Q: An aspartate near the end of the target's last helix catches my eye: it is acidic, its neighbour is an arginine, and greasy side chains lie close by. The target is a globin from an unclassified Acidovorax, and the binder is a nanobody. What are the two sequences?

A: Both are numbered sequentially along the chain shown.
Target: MPGGPVAAGLRGPAPAGLYQALGEQEGIARLMDDLVERAVKDPRIGPIFQESFKQTKPQALKDSLTAQICLLAGGPCEYDGVDMQSAHMNMKIDKSHFNALVELLQDAMDARRIPFTQQNRLLALLAPMHRDIITVR
Starting nanobody: EVQLQASGGGLVQAGGSLRLSCAASRSISTSVYSGWYRQAPGKQRELVASISMRGRTKYPDSVKGRFAISRDNAENTVYLQMNSLKPEDTAVYYCNTVGFLNIDFWGQGTQVTVSS

Co-folded model of the target and the binder:
Amino acid sequence: MPGGPVAAGLRGPAPAGLYQALGEQEGIARLMDDLVERAVKDPRIGPIFQESFKQTKPQALKDSLTAQICLLAGGPCEYDGVDMQSAHMNMKIDKSHFNALVELLQDAMDARRIPFTQQNRLLALLAPMHRDIITVR
Amino acid sequence: EVQLQASGGGLVQAGGSLRLSCAASRSISTSVYSGWYRQAPGKQRELVASISMRGRTKYPDSVKGRFAISRDNAENTVYLQMNSLKPEDTAVYYCNTVGFLNIDFWGQGTQVTVSS
């Protein structure tokens, strides 16, 4: 189906105009650069990123995240998982790590002056992921 | 907690066919990729089929034309159809699904043995 079901686990079509509002592929790439720089410095999640970078170049992670956000926002990108190095980046995050990443993403979007309404649209696409992450009790 | 279960392996004669299944215990909301990999004793794990969020499939030359990956979102299941099997396809086959932030979910392997 053209424009058929979005990715497995996503319901409904990508929000109209979000890809453009994030600055298209180049803007999303800069947003992901900012996010990763914030994450490696953050005491809550930085150690996980630093450990991952022993096995994977930071640019590979940034490129992967850019493709993922582009797809979720309705952009023209593809996520190509044939890169075995990307598959080996198995970051072990829990729900508290995810919440920290959401906060850092909000900070990065604020710094890049993305309007709050567009920020909320992106966050709504990521919210179901909270359910999918293994909970640490 | 999402769990993947790979099944459908077994013993088959060269030239035969098998269909592997990789079922998720529940829908993975942000999946961007699913793949099938194999590992023979003493070899590195290799990708044999992938399917992207938009349905684009990819295969290495060693299996292109013989293997086909497909997805059934209603059943939360990814399939690998293997035709014209050769002894060199003997391996443990693994499936995975990748979500946002490259969070991987892997299934336990299923053995495929192709006799000459």
That aspartate is Asp132, beside Arg131. Also at the site are oily Leu65, Leu72 and Met129, and a loop carrying acidic Glu78 and Asp80. The structures here are computed, and so is every statement about binding; nothing is measured.

Q: The starting design is the first baseline. Does the S27F and D104F mutant, altered in CDR1 and CDR3, lose affinity for the target?

A: No, predicted affinity is preserved, and the baseline stays. Both mutations swap a polar side chain for a large aromatic one, but neither the old nor the new complex is modelled reliably, so no contact can explain the tie.

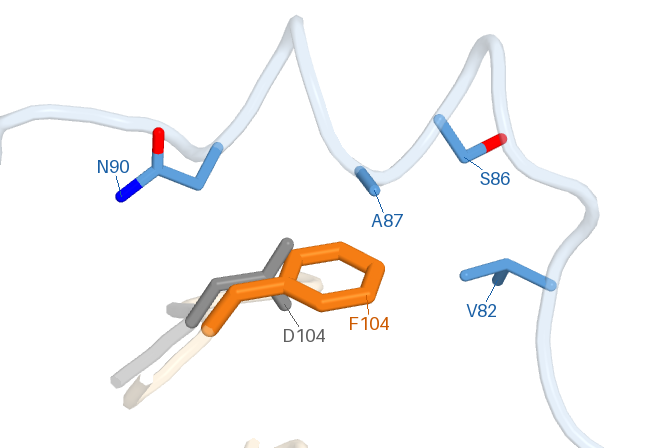
Close-up of D104F, old side chain gray, new one orange, and target residues Val82, Ser86, Ala87 and Asn90 blue. These views use one predicted model apiece and draw its polar contacts as dashes; only those that persist from model to model count as bonds in the text.

Q: I'm curious whether S27I with Y33F, both in CDR1, leaves the target bound more firmly than the baseline does.

A: No, just as firmly, by prediction, so the baseline is unchanged. Ile27 is greasier than serine, and Phe33 is tyrosine without its hydroxyl. The placement is still too uncertain to say what either one meets.

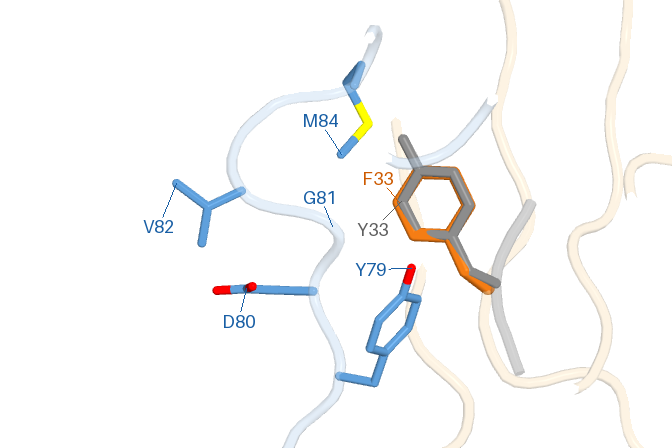
Close-up of Y33F with target residues Tyr79, Asp80, Gly81, Val82 and Met84.

Q: Where does the S29R mutant, which puts a positive charge in CDR1, land relative to the baseline?

A: On par, in the predicted ranking, and it is not carried forward. Arginine could in principle pair with an acid such as Asp132, but the model gives no dependable pose to show it.

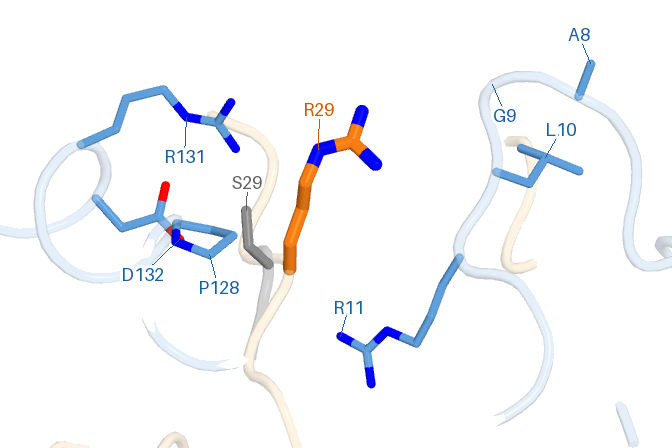
Close-up of S29R with target residues Ala8, Gly9, Leu10, Arg11, Arg131 and Asp132.

Q: Does the mutant with G99Y and F100L, neighbours in CDR3, lose affinity for the target?

A: No, it is predicted to gain affinity, and it becomes the baseline. The interface is now modelled with enough confidence to read. Tyr99 rests against the target's Asp132 and Ile133, while Leu100 meets Leu65, Gln68 and Met129. Glycine has no side chain to offer there, which may matter, but this mutant alone can't divide the credit.

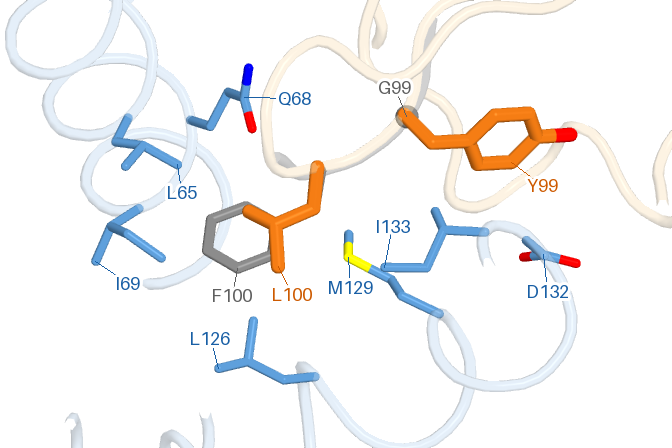
Close-up of F100L and G99Y with target residues Leu65, Gln68, Met129, Asp132 and Ile133.

Q: Is the target bound more firmly with Y33F alone, on this new baseline?

A: No, less firmly, according to the prediction, so Tyr33 stays. Phe33 touches the same target residues as Tyr33 did: Tyr79, Asp80 and Gly81. Only the hydroxyl is gone, so its polarity beside Asp80 is a plausible reason, though no hydrogen bond is seen.

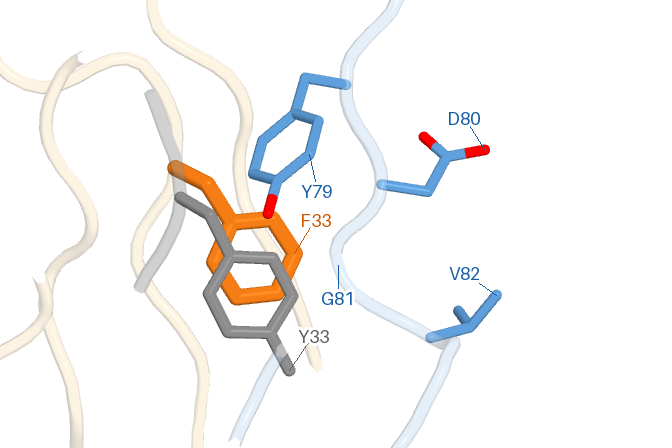
Close-up of Y33F with target residues Tyr79, Asp80, Gly81 and Val82.

Q: And where does S27T with Y33H land relative to the baseline?

A: Below it, in the predicted ranking, and the baseline holds. Ser27 only grazes Asp132 beforehand, whereas Tyr33 covers Tyr79, Asp80 and Gly81. With both mutations the model loses its reliable placement. Histidine's smaller ring may be a poor substitute for tyrosine, but the two changes can't be separated.

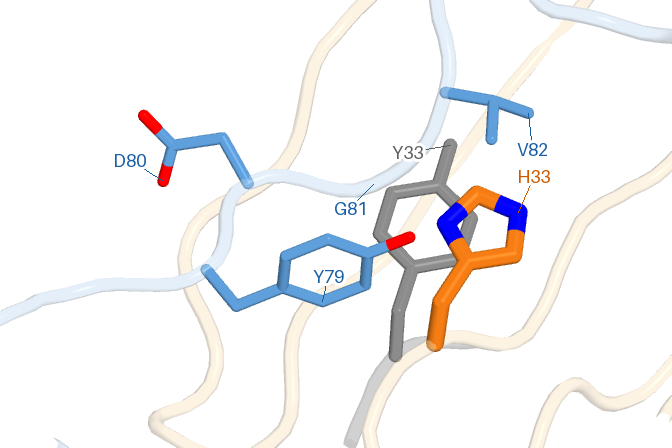
Close-up of Y33H with target residues Tyr79, Asp80, Gly81 and Val82.

Q: Does the L100F mutant, in CDR3, lose affinity for the target?

A: No, it gains a great deal of predicted affinity and becomes the baseline. Leu100 meets Leu65, Gln68 and Met129; Phe100 keeps all three and adds Ile69, Leu72 and Leu126. The likely reason is that a larger aromatic side chain covers more of this oily patch. It also restores the starting residue, so the baseline now differs from the start only by G99Y, which isolates that mutation as favorable.

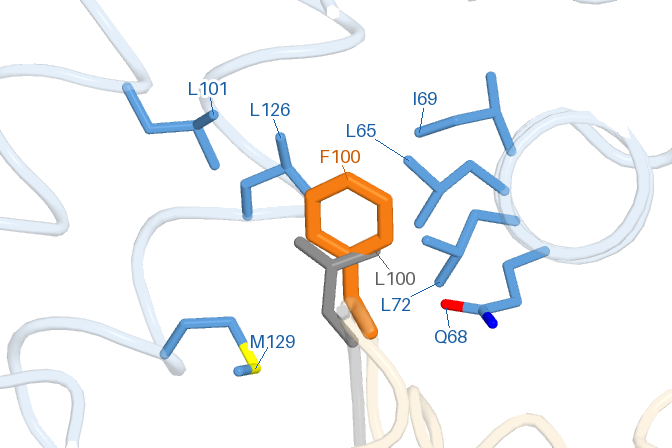
Close-up of L100F with target residues Leu65, Gln68, Ile69, Leu72, Leu126 and Met129.

Q: Would R56K in CDR2 with Y99V in CDR3 hold the target more firmly than the baseline?

A: No, less firmly, by prediction, and neither is kept. Lys56 retains both the positive charge and the contact with Glu78. Val99 gives up Met129 and Ile133 for a marginal touch on Gln68, and the pose shifts. Valine's smaller size may explain the loss, though the mutations come as a pair.

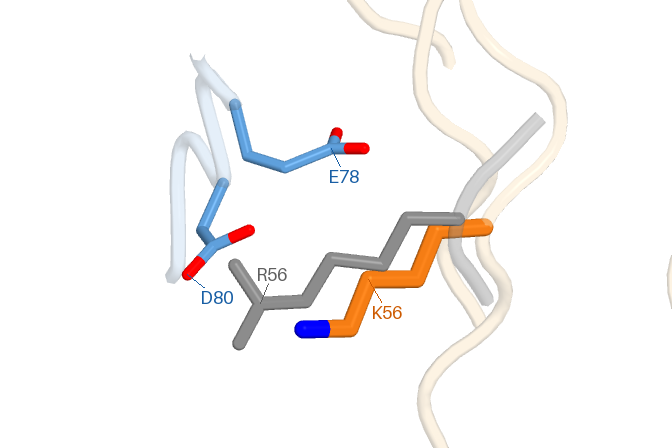
Close-up of R56K with target residues Glu78 and Asp80.

Q: Where does the Y33L mutant land relative to the baseline?

A: Far below it, in the predicted ranking, so Tyr33 remains. Leu33 still reaches Tyr79 and Asp80 but swaps Gly81 for Met84. The pose moves, and the binder's Arg54 loses Pro76. Leucine has neither the aromatic ring nor the hydroxyl, which probably suits this polar, acidic loop badly.

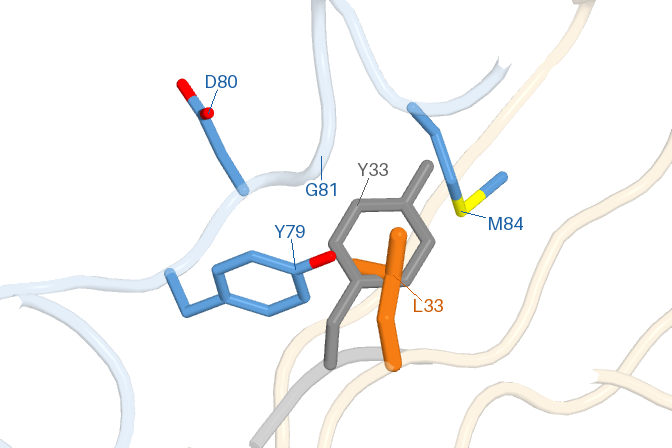
Close-up of Y33L with target residues Tyr79, Asp80, Gly81 and Met84.

Q: Does the I103V mutant, in CDR3, lose affinity for the target?

A: Yes, affinity is predicted to be lost, and the baseline stays. Ile103 sits against Ile134; Val103 sits against Ile133 instead. Elsewhere Tyr99 leaves Met129, and the binder's Arg26 comes close to the like-charged Arg131. Valine is slightly smaller, which may loosen the greasy contact.

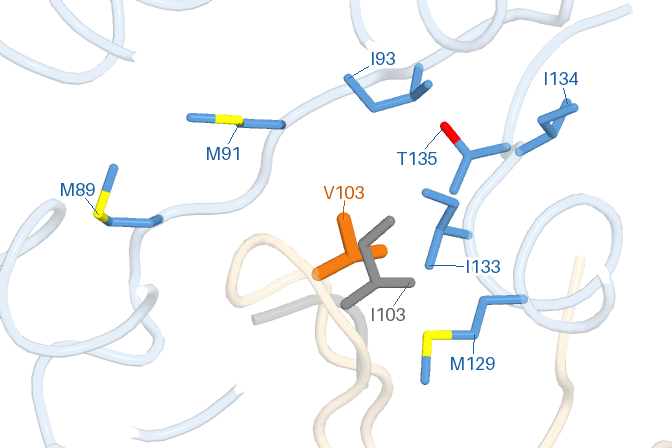
Close-up of I103V with target residues Met129, Ile133 and Ile134.

Q: What about F100W: is the target bound more firmly than by the baseline?

A: No, far less firmly, the prediction says, so Phe100 is retained. Trp100 keeps Ile69, Leu126 and Met129 and gains the target's Phe98, but loses Leu65, Gln68 and Leu72. The whole pose shifts, perhaps because tryptophan is too bulky for the space phenylalanine fills.

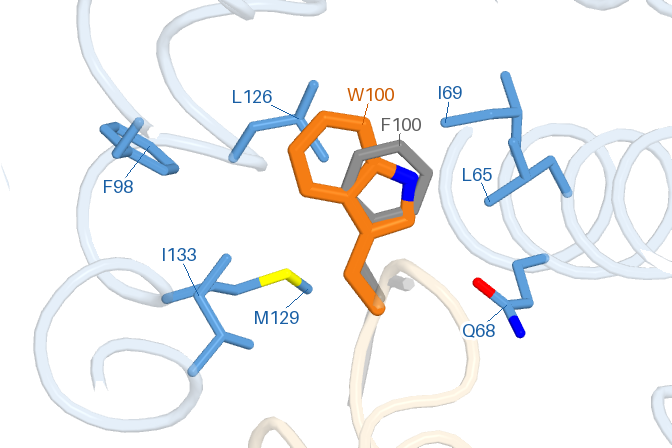
Close-up of F100W with target residues Leu65, Gln68, Ile69, Phe98, Leu126 and Met129.

Q: Where does R56Q, in CDR2, land relative to the baseline?

A: On par, by prediction, and the baseline is unchanged. Arg56 lies against Glu78; Gln56 instead uses its side chain to hydrogen-bond the backbone of Cys77. The binder's Lys58 now forms a salt bridge with Glu78, which may make up for the lost positive charge.

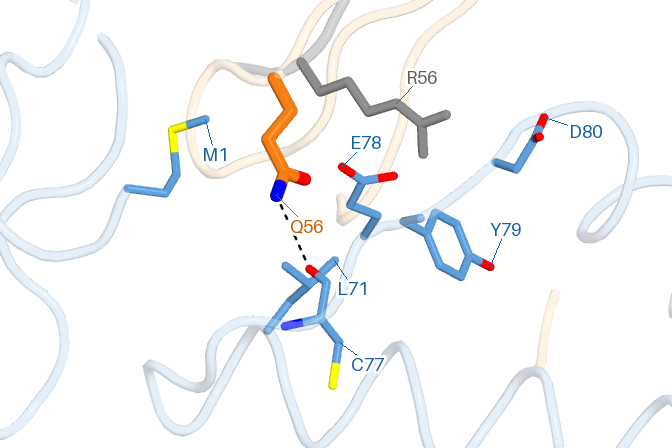
Close-up of R56Q with target residues Cys77, Glu78, Tyr79 and Asp80.

Q: Does the triple CDR1 mutant, I28F, S29L and V32F, lose affinity for the target?

A: No, it is predicted to gain affinity and becomes the baseline. Position 28 has no steady target contact before or after. Leu29 just reaches Gly9 and Leu10, where Ser29 met nothing. Phe32 keeps Val32's contacts with Gln68, Leu72 and Tyr79 and adds Leu71 and Met129. Greater greasy surface is a reasonable explanation, but the three mutations share the credit.

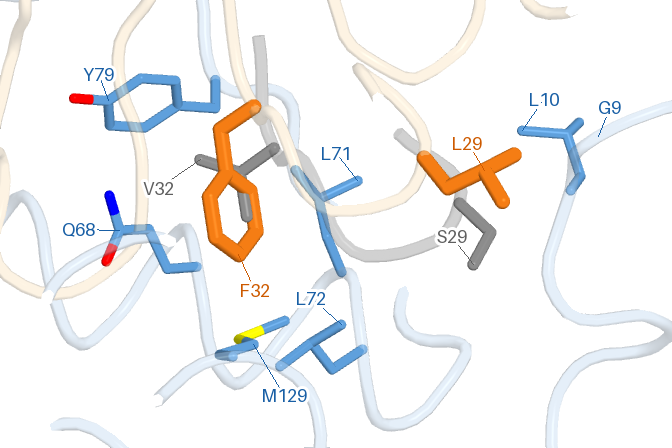
Close-up of V32F and S29L with target residues Gly9, Leu10, Gln68, Leu71, Leu72, Tyr79 and Met129.

Q: Does D104S, in CDR3, leave the target bound more firmly than the baseline does?

A: Yes, more firmly, by prediction, and it becomes the baseline. Asp104 merely brushes His88 and Met89. Ser104 settles against Ala87, and its backbone hydrogen-bonds Asn90, while the binder's Trp106 also gains contact with Ala87. A small, uncharged side chain may let the loop sit closer here, even though Arg56 loses its salt bridge with Asp80.

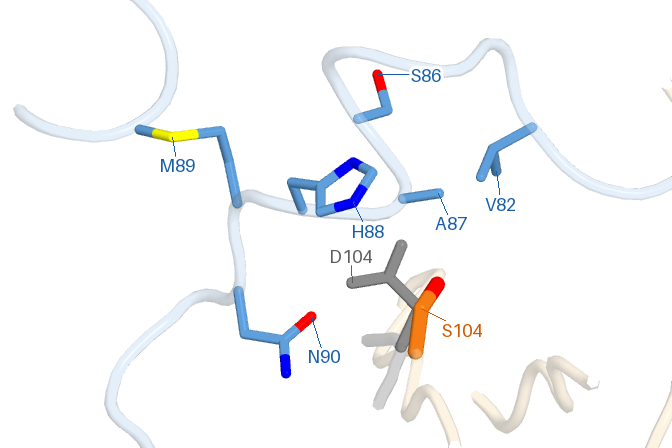
Close-up of D104S with target residues Ala87, His88, Met89 and Asn90.

Q: Where does F100W land when tried on this baseline?

A: On par, in the predicted ranking, so Phe100 stays. Both side chains meet Leu126, Met129 and Ile133. Trp100 trades Leu65 for Gln68, Phe98 and Leu101, and the neighbouring Asn102 gains a hydrogen bond to Gln68. Those gains and losses may simply cancel.

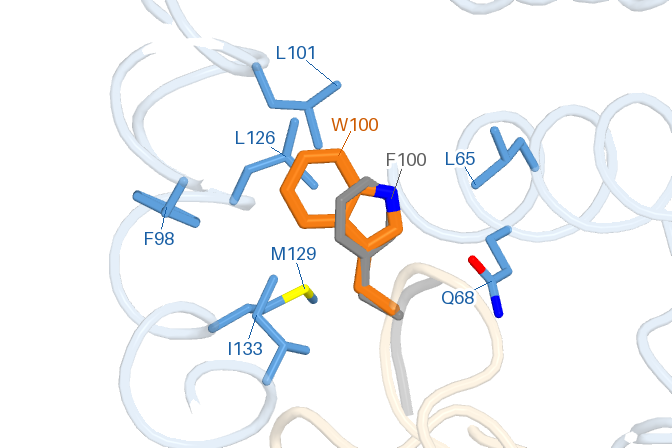
Close-up of F100W with target residues Leu65, Gln68, Phe98, Leu101, Leu126, Met129 and Ile133.

Q: Which design is best overall, then?

A: The D104S mutant, predicted to bind far better than the start. It carries I28F, S29L, V32F, G99Y and D104S.
Final nanobody: EVQLQASGGGLVQAGGSLRLSCAASRSFLTSFYSGWYRQAPGKQRELVASISMRGRTKYPDSVKGRFAISRDNAENTVYLQMNSLKPEDTAVYYCNTVYFLNISFWGQGTQVTVSS

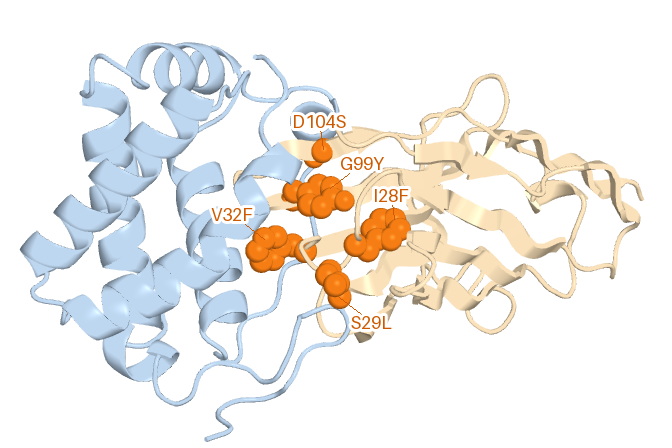
The whole final complex, target pale blue and binder pale orange, with side chains that differ from the start as orange spheres.

Q: What does this target want from a binder?

A: The predictions favor an aromatic residue at 100 over the oily helix patch around Leu65, Leu126 and Met129. Phenylalanine beats leucine there, while tryptophan ranges from far worse to equal depending on the surrounding design. Next to it, tyrosine at 99 is favored over glycine; valine looks poor, though it was tried only alongside R56K.

Tyrosine at 33 suits the Tyr79 to Gly81 loop: phenylalanine and leucine both cost predicted affinity, and histidine does too in a pair. Isoleucine at 103 is favored over valine. Greasy side chains at 29 and 32 look helpful, but only as part of a triple change. At 104, small, neutral serine is preferred to aspartate beside Ala87.

Near Glu78 and Asp80, positive charge fits: Lys58 forms a salt bridge with Asp80 in the final model. Position 56 is tolerant, since glutamine matches arginine. What to avoid is trimming the side chains at 33, 99 and 103, or placing more positive charge near Arg131, where Arg26 already sits uncomfortably close.